Nanobody variants against mouse Fgd5

The target was a segment of mouse Fgd5 (FYVE, RhoGEF and PH domain-containing protein 5). The site was a largely helical surface with an adjoining loop.

Target sequence: RALVIAQELLSSEKAYVQMLQHLSLDFHGAVLRALENVEQEGREPLAQEELRQGLRELPAICDLHQGILESLEQRLGDCGEGQPQVADIFLAREQEFEHHAAHILQFDRYLGLLAESCLLSPRLATTVREFEQSSQGGGQSMKHRMLRVVQRLFQYQVLLTDYLNNLCPDSAEYDNTQSALTLISKVTDRANES

Starting nanobody: QLQLVETGGGLVKPGGSLRLSCVVSGFTFSKYWMAWVRQAPGKELEWVSSISFGGSHTYYEDSVKGRFTISTDNAKNTLYLQMSSLKPEDTAVYYCARESTHYRNAYETNDHWGQGTQVTVSS

Folding the sequences together gives this model.
């Protein structure tokens, strides 16, 4: 049932975008404001700039997934009894998926810099702790939440594999889905080479 | 049908080591991310470590990094947590968990849990 799996891709993408928006708009902004206070307390500007650049990947990842969500909504919202065609949505975004790989490769380093900054600034540590314990934050550690970004790529592999297995092997959508899986696998493999 | 069974807990002195095991059944183990989660007495659940399907990536909470190692043996459908340099603050019930790869609620990361195994670190 290829359409059922495509609908599940849509609904899970909607939930993922909501999570990314909370992380990207609320937490990221709070951390950046707290980092400005650390600069006023004498923290080295280079280390803070490096952390800021890593955190900027979250908005880019959020934009990527908003675009995917909008395309899925249009394709499947207008699709009554028609065949789903969603694989090209991923193929069109190869460059944006490379931002996922870059973020994953730098993930531990950026969280390490945040942890070090928290040791030097009780105000930053309090900001991070308060967000982690908020109802919007769901009680999970910041490292575990950031891991959700990596997990979505692997969820695509599972979803697209199931989707592929329910397509006619001689259809164009089958070929496009194979190509999309190759793209996603390339991105996850690059993340594993760190 | 779906079962996760933890073993390997016990009483150990600070600085000691333990190896936790989680034998799974009822799903294709190698196609899911797996995790260890712990709960200290009177505390909320704390994520400890995760491993990607196929075992290619491992992730750790900062408090255990360098001391704990997560691994899998796909032939035995078993998840492991090798714990070393144990501290009293590592005392907790440790749970094996399957992470959702297909979950609609983006805020919930685990969809099945074991019964837990007690680890106690004291002199």
């Amino acid at each position: 049932r290829a359409l059922v799996i495509a609908q599940e891709l849509l609904s899970s993408e909607k939930a993922y975008v909501q999570m990314l928006q909370h992380l990207s708009l609320d937490f990221h902004g709070a951390v950046l404001r707290a980092l400005e206070n650390v600069e006023q307390e004498g923290r080295e500007p280079l280390a803070q700039e490096e952390l800021r650049q890593g955190l900027r990947e979250l908005p880019a990842i959020c934009d990527l997934h908003q675009g995917i969500l909008e395309s899925l909504e249009q394709r499947l919202g207008d699709c009554g009894e028609g065949q789903p065609q969603v694989a090209d949505i991923f193929l069109a975004r190869e460059q944006e998926f490379e931002h996922h790989a870059a973020h994953i490769l730098q993930f531990d380093r950026y969280l390490g810099l945040l942890a070090e900054s928290c040791l030097l600034s009780p105000r930053l540590a309090t900001t991070v702790r308060e967000f982690e314990q908020s109802s919007q934050g769901g009680g999970q550690s910041m490292k575990h939440r950031m891991l959700r970004v990596v997990q979505r790529l692997f969820q695509y592999q599972v979803l697209l594999t199931d989707y592929l297995n329910n397509l006619c092997p001689d259809s164009a959508e089958y070929d496009n889905t194979q190509s999309a899986l190759t793209l996603i696998s390339k991105v996850t493999d690059r993340a594993n080479e760190s | 049908q779906l079962q996760l069974v933890e073993t390997g807990g016990g009483l150990v002195k600070p600085g000691g080591s333990l190896r936790l095991s989680c034998v799974v059944s009822g799903f294709t183990f190698s196609k899911y991310w797996m995790a260890w989660v712990r709960q200290a007495p009177g505390k909320e659940l704390e994520w400890v470590s995760s491993i990607s399907f196929g075992g290619s990536h491992t992730y750790y909470e900062d408090s255990v990094k360098g001391r704990f190692t997560i691994s899998t043996d796909n032939a035995k459908n078993t998840l492991y947590l090798q714990m070393s340099s144990l501290k009293p603050e590592d005392t907790a019930v440790y749970y094996c968990a399957r992470e959702s790869t297909h979950y609609r609620n983006a805020y919930e990361t685990n969809d099945h849990w074991g019964q837990g195994t007690q680890v106690t670190v004291s002199s």

All structures and effects on binding were computed with a model, and none was measured. Numbering runs sequentially along each chain, without an antibody scheme. Residues belong to the binder unless identified as the target's. Each round altered the incumbent, the best design up to that point.

Round 1. N105E and Y107S, both in CDR3, left the ranking about the same, and the start remained the incumbent. Neither design could be placed reliably on the target, so contacts could not show what adding an acid and removing an aromatic ring had done.

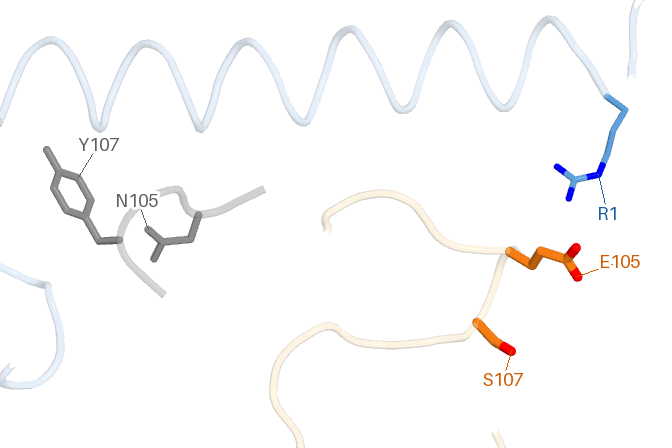
N105E and Y107S near target R1, with the old binder overlaid on the new pose, old side chains gray, new ones orange and the target blue. These views use one predicted model apiece and draw its polar contacts as dashes; only those that persist from model to model count as bonds in the text.

Round 2. W33T in CDR1 with S56E in CDR2 ranked worse and was dropped. Losing a large aromatic surface or adding a charge might have been responsible, but the binding geometry was too uncertain to tell.

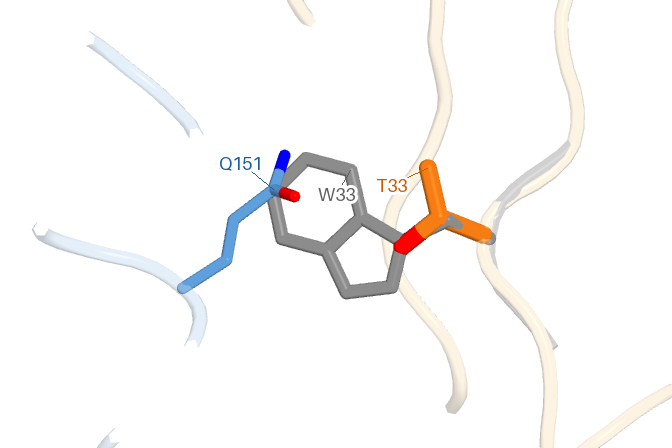
W33T beside target Q151, with the old binder overlaid on the new pose.

Round 3. With T101H and N105A in CDR3, the modelled interaction got weaker, so the start stayed. One change added a polar ring and the other removed an amide. There was again no dependable pose to explain the result.

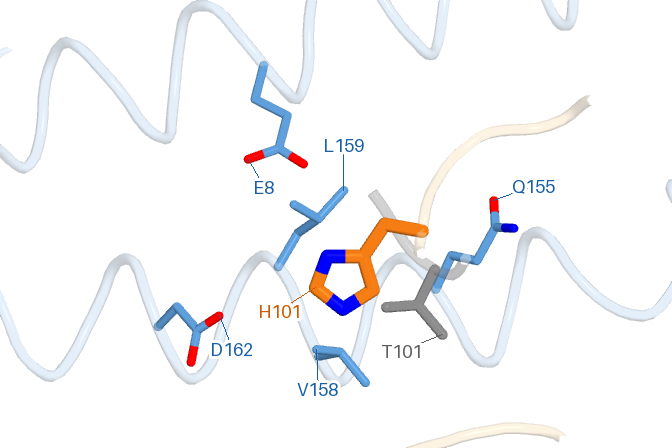
T101H with target E8, Q155, V158, L159 and D162.

Round 4. N105D and A106E ranked slightly better, and this more acidic CDR3 was carried forward. The binder now had a credible pose, although D105 only grazed target Q136 and E106 made no persistent contact. Direct contacts therefore did little to explain the small gain.

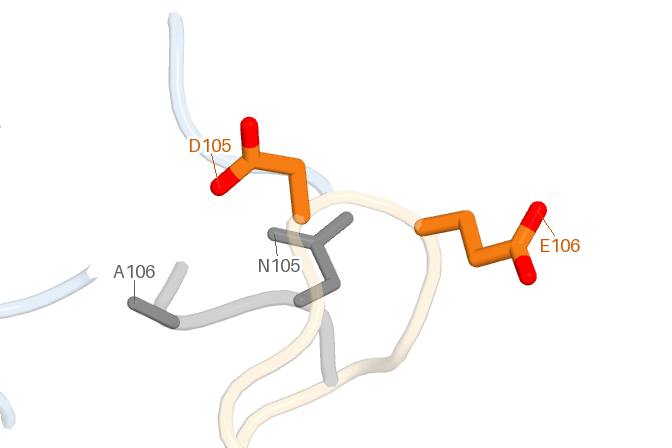
N105D and A106E, with the old binder overlaid on the new pose and no target residue near enough to draw.

Round 5. S50I in CDR2 and the reversal E106A were predicted to destabilize the complex and were discarded. S50 had lightly brushed target H144 and L147, whereas the variant had no reliable placement. Crowding by isoleucine and loss of the glutamate were both possible causes.

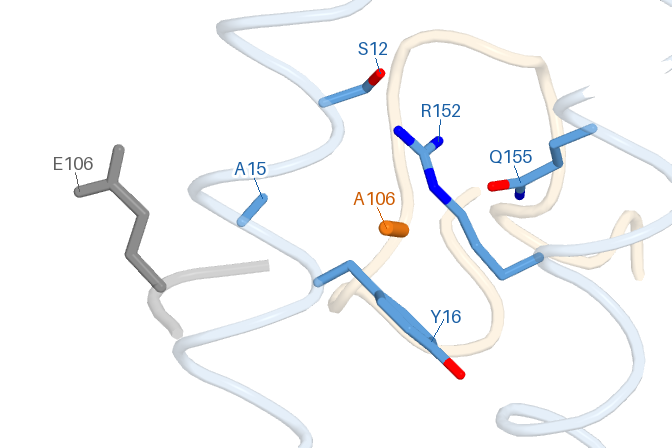
E106A with target S12, A15, Y16, R152 and Q155, the old binder overlaid on the new pose.

Round 6. F53W in CDR2 and N110Y in CDR3 ranked about level with the incumbent, which stayed. Position 53 kept its packing against target F154 but exchanged target V158 for Q157. N110 had hydrogen-bonded to target Q140, while Y110 packed against and hydrogen-bonded to target H144. The binder shifted, gaining hydrogen bonds to target A191 and N192 but losing the K65 salt bridge to target D108, so gains and losses may have cancelled.

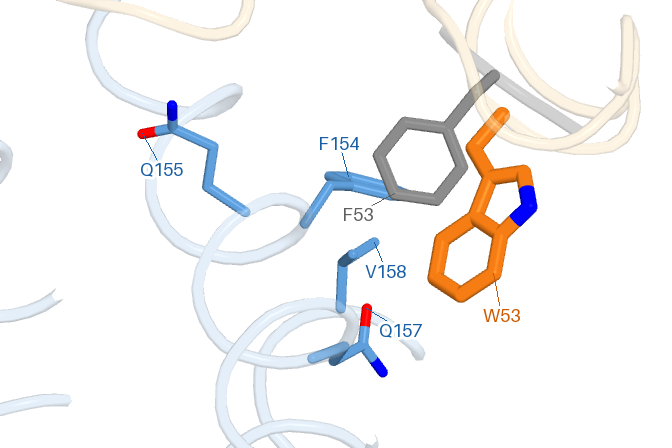
F53W with target F154, Q155, Q157 and V158.

Round 7. W33S in CDR1 and S100R in CDR3 made little predicted difference and were not kept. Tryptophan packing against target Q151 and F154 gave way to a serine hydrogen bond with target R148. Position 100 retained its backbone hydrogen bond to that arginine. The pose moved, and new contacts, including F53 against target Q151, may have compensated for the missing ring.

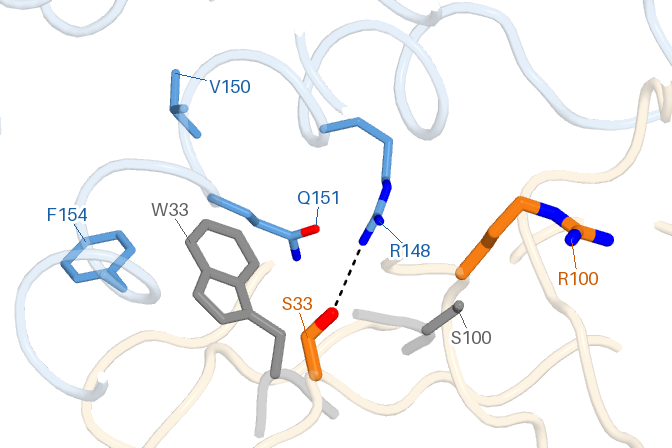
W33S and S100R with target R148, V150, Q151 and F154.

Round 8. Y59D in CDR2 and N110W in CDR3 weakened the modelled interaction, leaving the incumbent in place. Y59 had rested against target L147 and N110 had bonded to target Q140, but the variant could not be positioned with confidence. Aspartate was plausibly a poor partner for leucine, though the bulky tryptophan could also have been the cause.

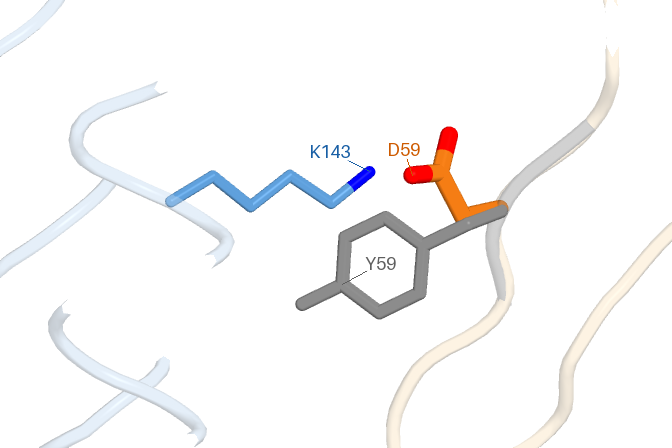
Y59D near target K143, with the old binder overlaid on the new pose.

Round 9. F53S and N110F ranked far better and became part of the incumbent. In CDR2, serine only skimmed target F154 and V158, where phenylalanine had packed. In CDR3, position 110 traded its hydrogen bond to target Q140 for packing against target H144, whose flat ring suits an aromatic neighbor. W47 lost a backbone hydrogen bond to target G139. The new packing was a plausible source of the gain, but this round did not separate the changes.

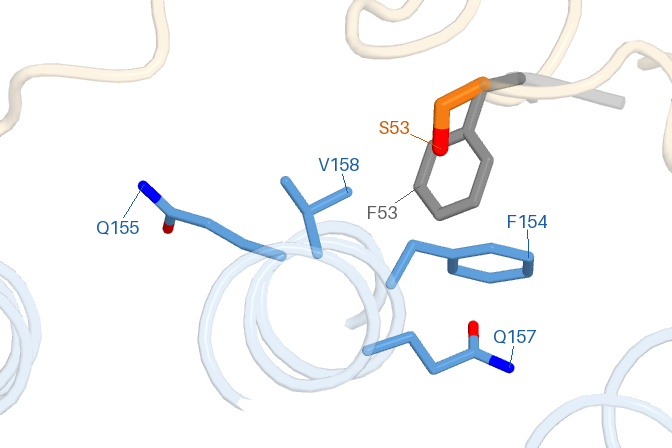
F53S with target F154, Q155, Q157 and V158.

Round 10. T101V, alone in CDR3, was predicted to stabilize the complex and was retained. Threonine had made a backbone hydrogen bond to target Q155, whereas valine nestled against target Q155, V158 and L159. Replacing a hydroxyl with a methyl probably suited this largely nonpolar patch. As the pose adjusted, Y32 replaced K31 against target V158, S56 hydrogen-bonded to target N192, and K31 lost its salt bridge to target D162.

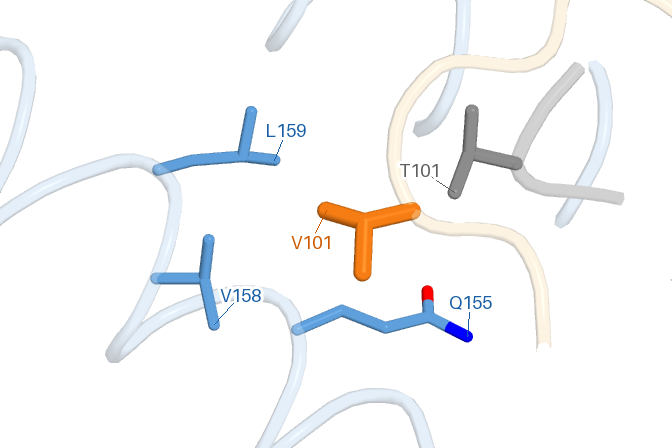
T101V with target Q155, V158 and L159.

Round 11. After V101D and T109W in CDR3, the modelled interaction got far weaker, and the incumbent stood. D101 made a backbone hydrogen bond to target Q155 but lacked valine's packing. T109 had lain against target H144 and R148, with a backbone hydrogen bond to the latter. In a shifted pose, W109 packed against target Q140, R145 and R148 and bonded instead to the backbone of target G137. A charge beside the nonpolar patch was a likely cost, although the tryptophan may have contributed.

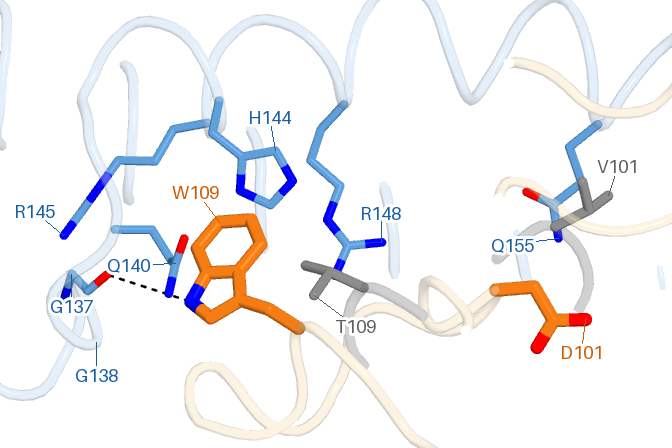
V101D and T109W with target G137, Q140, H144, R145, R148 and Q155.

Round 12. E99N and E106I, both in CDR3, ranked far worse and were rejected. E99 had formed a salt bridge with target R148, hydrogen-bonded to target H144 and packed against target H144 and Q151. The shorter, neutral N99 only hydrogen-bonded to target Q151. E106 had by now engaged the target, packing against its Q18 and M19, hydrogen-bonding to its H22 and forming a salt bridge with its R145. Isoleucine kept just the methionine contact. Lost charge pairing probably mattered, but each glutamate's share was unresolved.

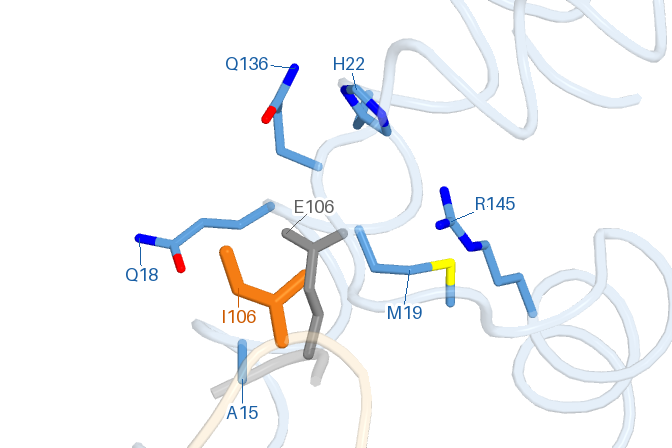
E106I with target A15, Q18, M19, H22, Q136 and R145.

Round 13. The CDR3 changes S100N and T109E left predicted stability essentially unchanged and were not adopted. Position 100 still hydrogen-bonded to target R148, now through its backbone. E109 preserved threonine's contacts, adding a hydrogen bond to target S135 and packing against target Q140. Elsewhere, K31 regained its salt bridge to target D162, while Y32 left target V158 and S56 lost its bond to target N192. These exchanges appeared to balance.

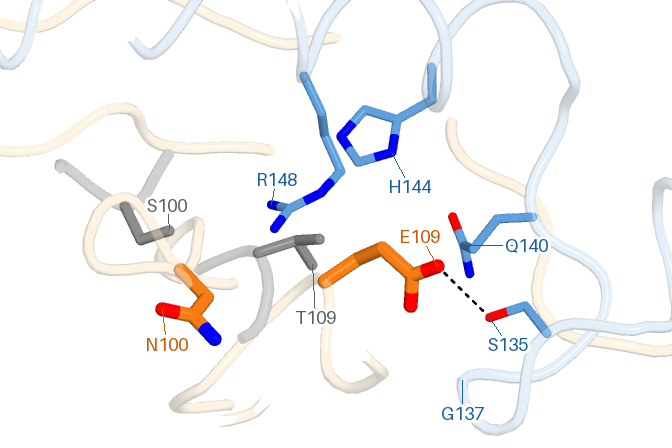
S100N and T109E with target S135, G137, Q140, H144 and R148.

Round 14. F110A in CDR3 was predicted to destabilize the complex greatly, so phenylalanine stayed. Alanine made no lasting contact where the ring had met target H144, and E99 also lost its packing and hydrogen bond to that histidine. New hydrogen bonds from CDR2 to target N192 did not make up the difference. This single change isolated the importance of F110 and suggested that its ring also supported the neighboring contacts.

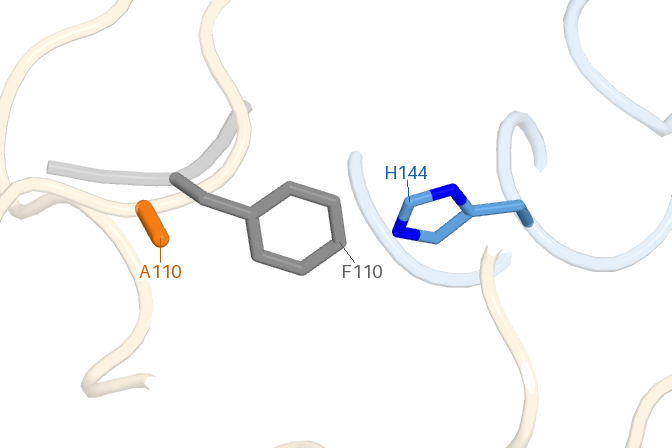
F110A beside target H144.

The best design came from round 10 and carried F53S, T101V, N105D, A106E and N110F. It ranked far better than the start, and its interface was predicted with confidence.

Final nanobody: QLQLVETGGGLVKPGGSLRLSCVVSGFTFSKYWMAWVRQAPGKELEWVSSISSGGSHTYYEDSVKGRFTISTDNAKNTLYLQMSSLKPEDTAVYYCARESVHYRDEYETFDHWGQGTQVTVSS

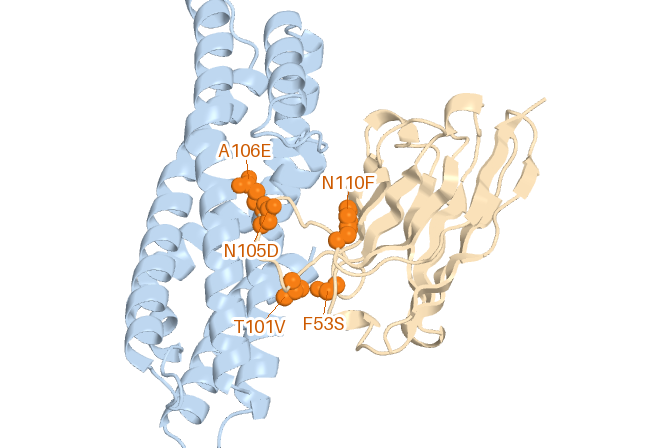
The whole final complex, with the target pale blue, the binder pale orange and side chains differing from the start as orange spheres.

Overall, the predictions favored a CDR3 that combined nonpolar packing with acidic side chains. The clearest preferences were phenylalanine at 110 against target H144 and a compact hydrophobic residue, valine, at 101 against target Q155, V158 and L159. Glutamates at 99 and 106, facing target R148 and R145, were favored on the evidence of paired changes. Around them, W33 and Y59 covered target L147, Y103 lay against target S12, A15 and Q155, and Y107 met the target's loop, though none was tested alone.

The predictions argued against trimming position 110 to alanine and, less directly, against aspartate at 101 or 59 or removing both glutamates. Positions 100 and 109 tolerated a pair of polar replacements that preserved hydrogen bonding to target R148, and position 53 did not appear to need an aromatic ring. Extra peripheral hydrogen bonds were no substitute, in the model, for packing against target H144.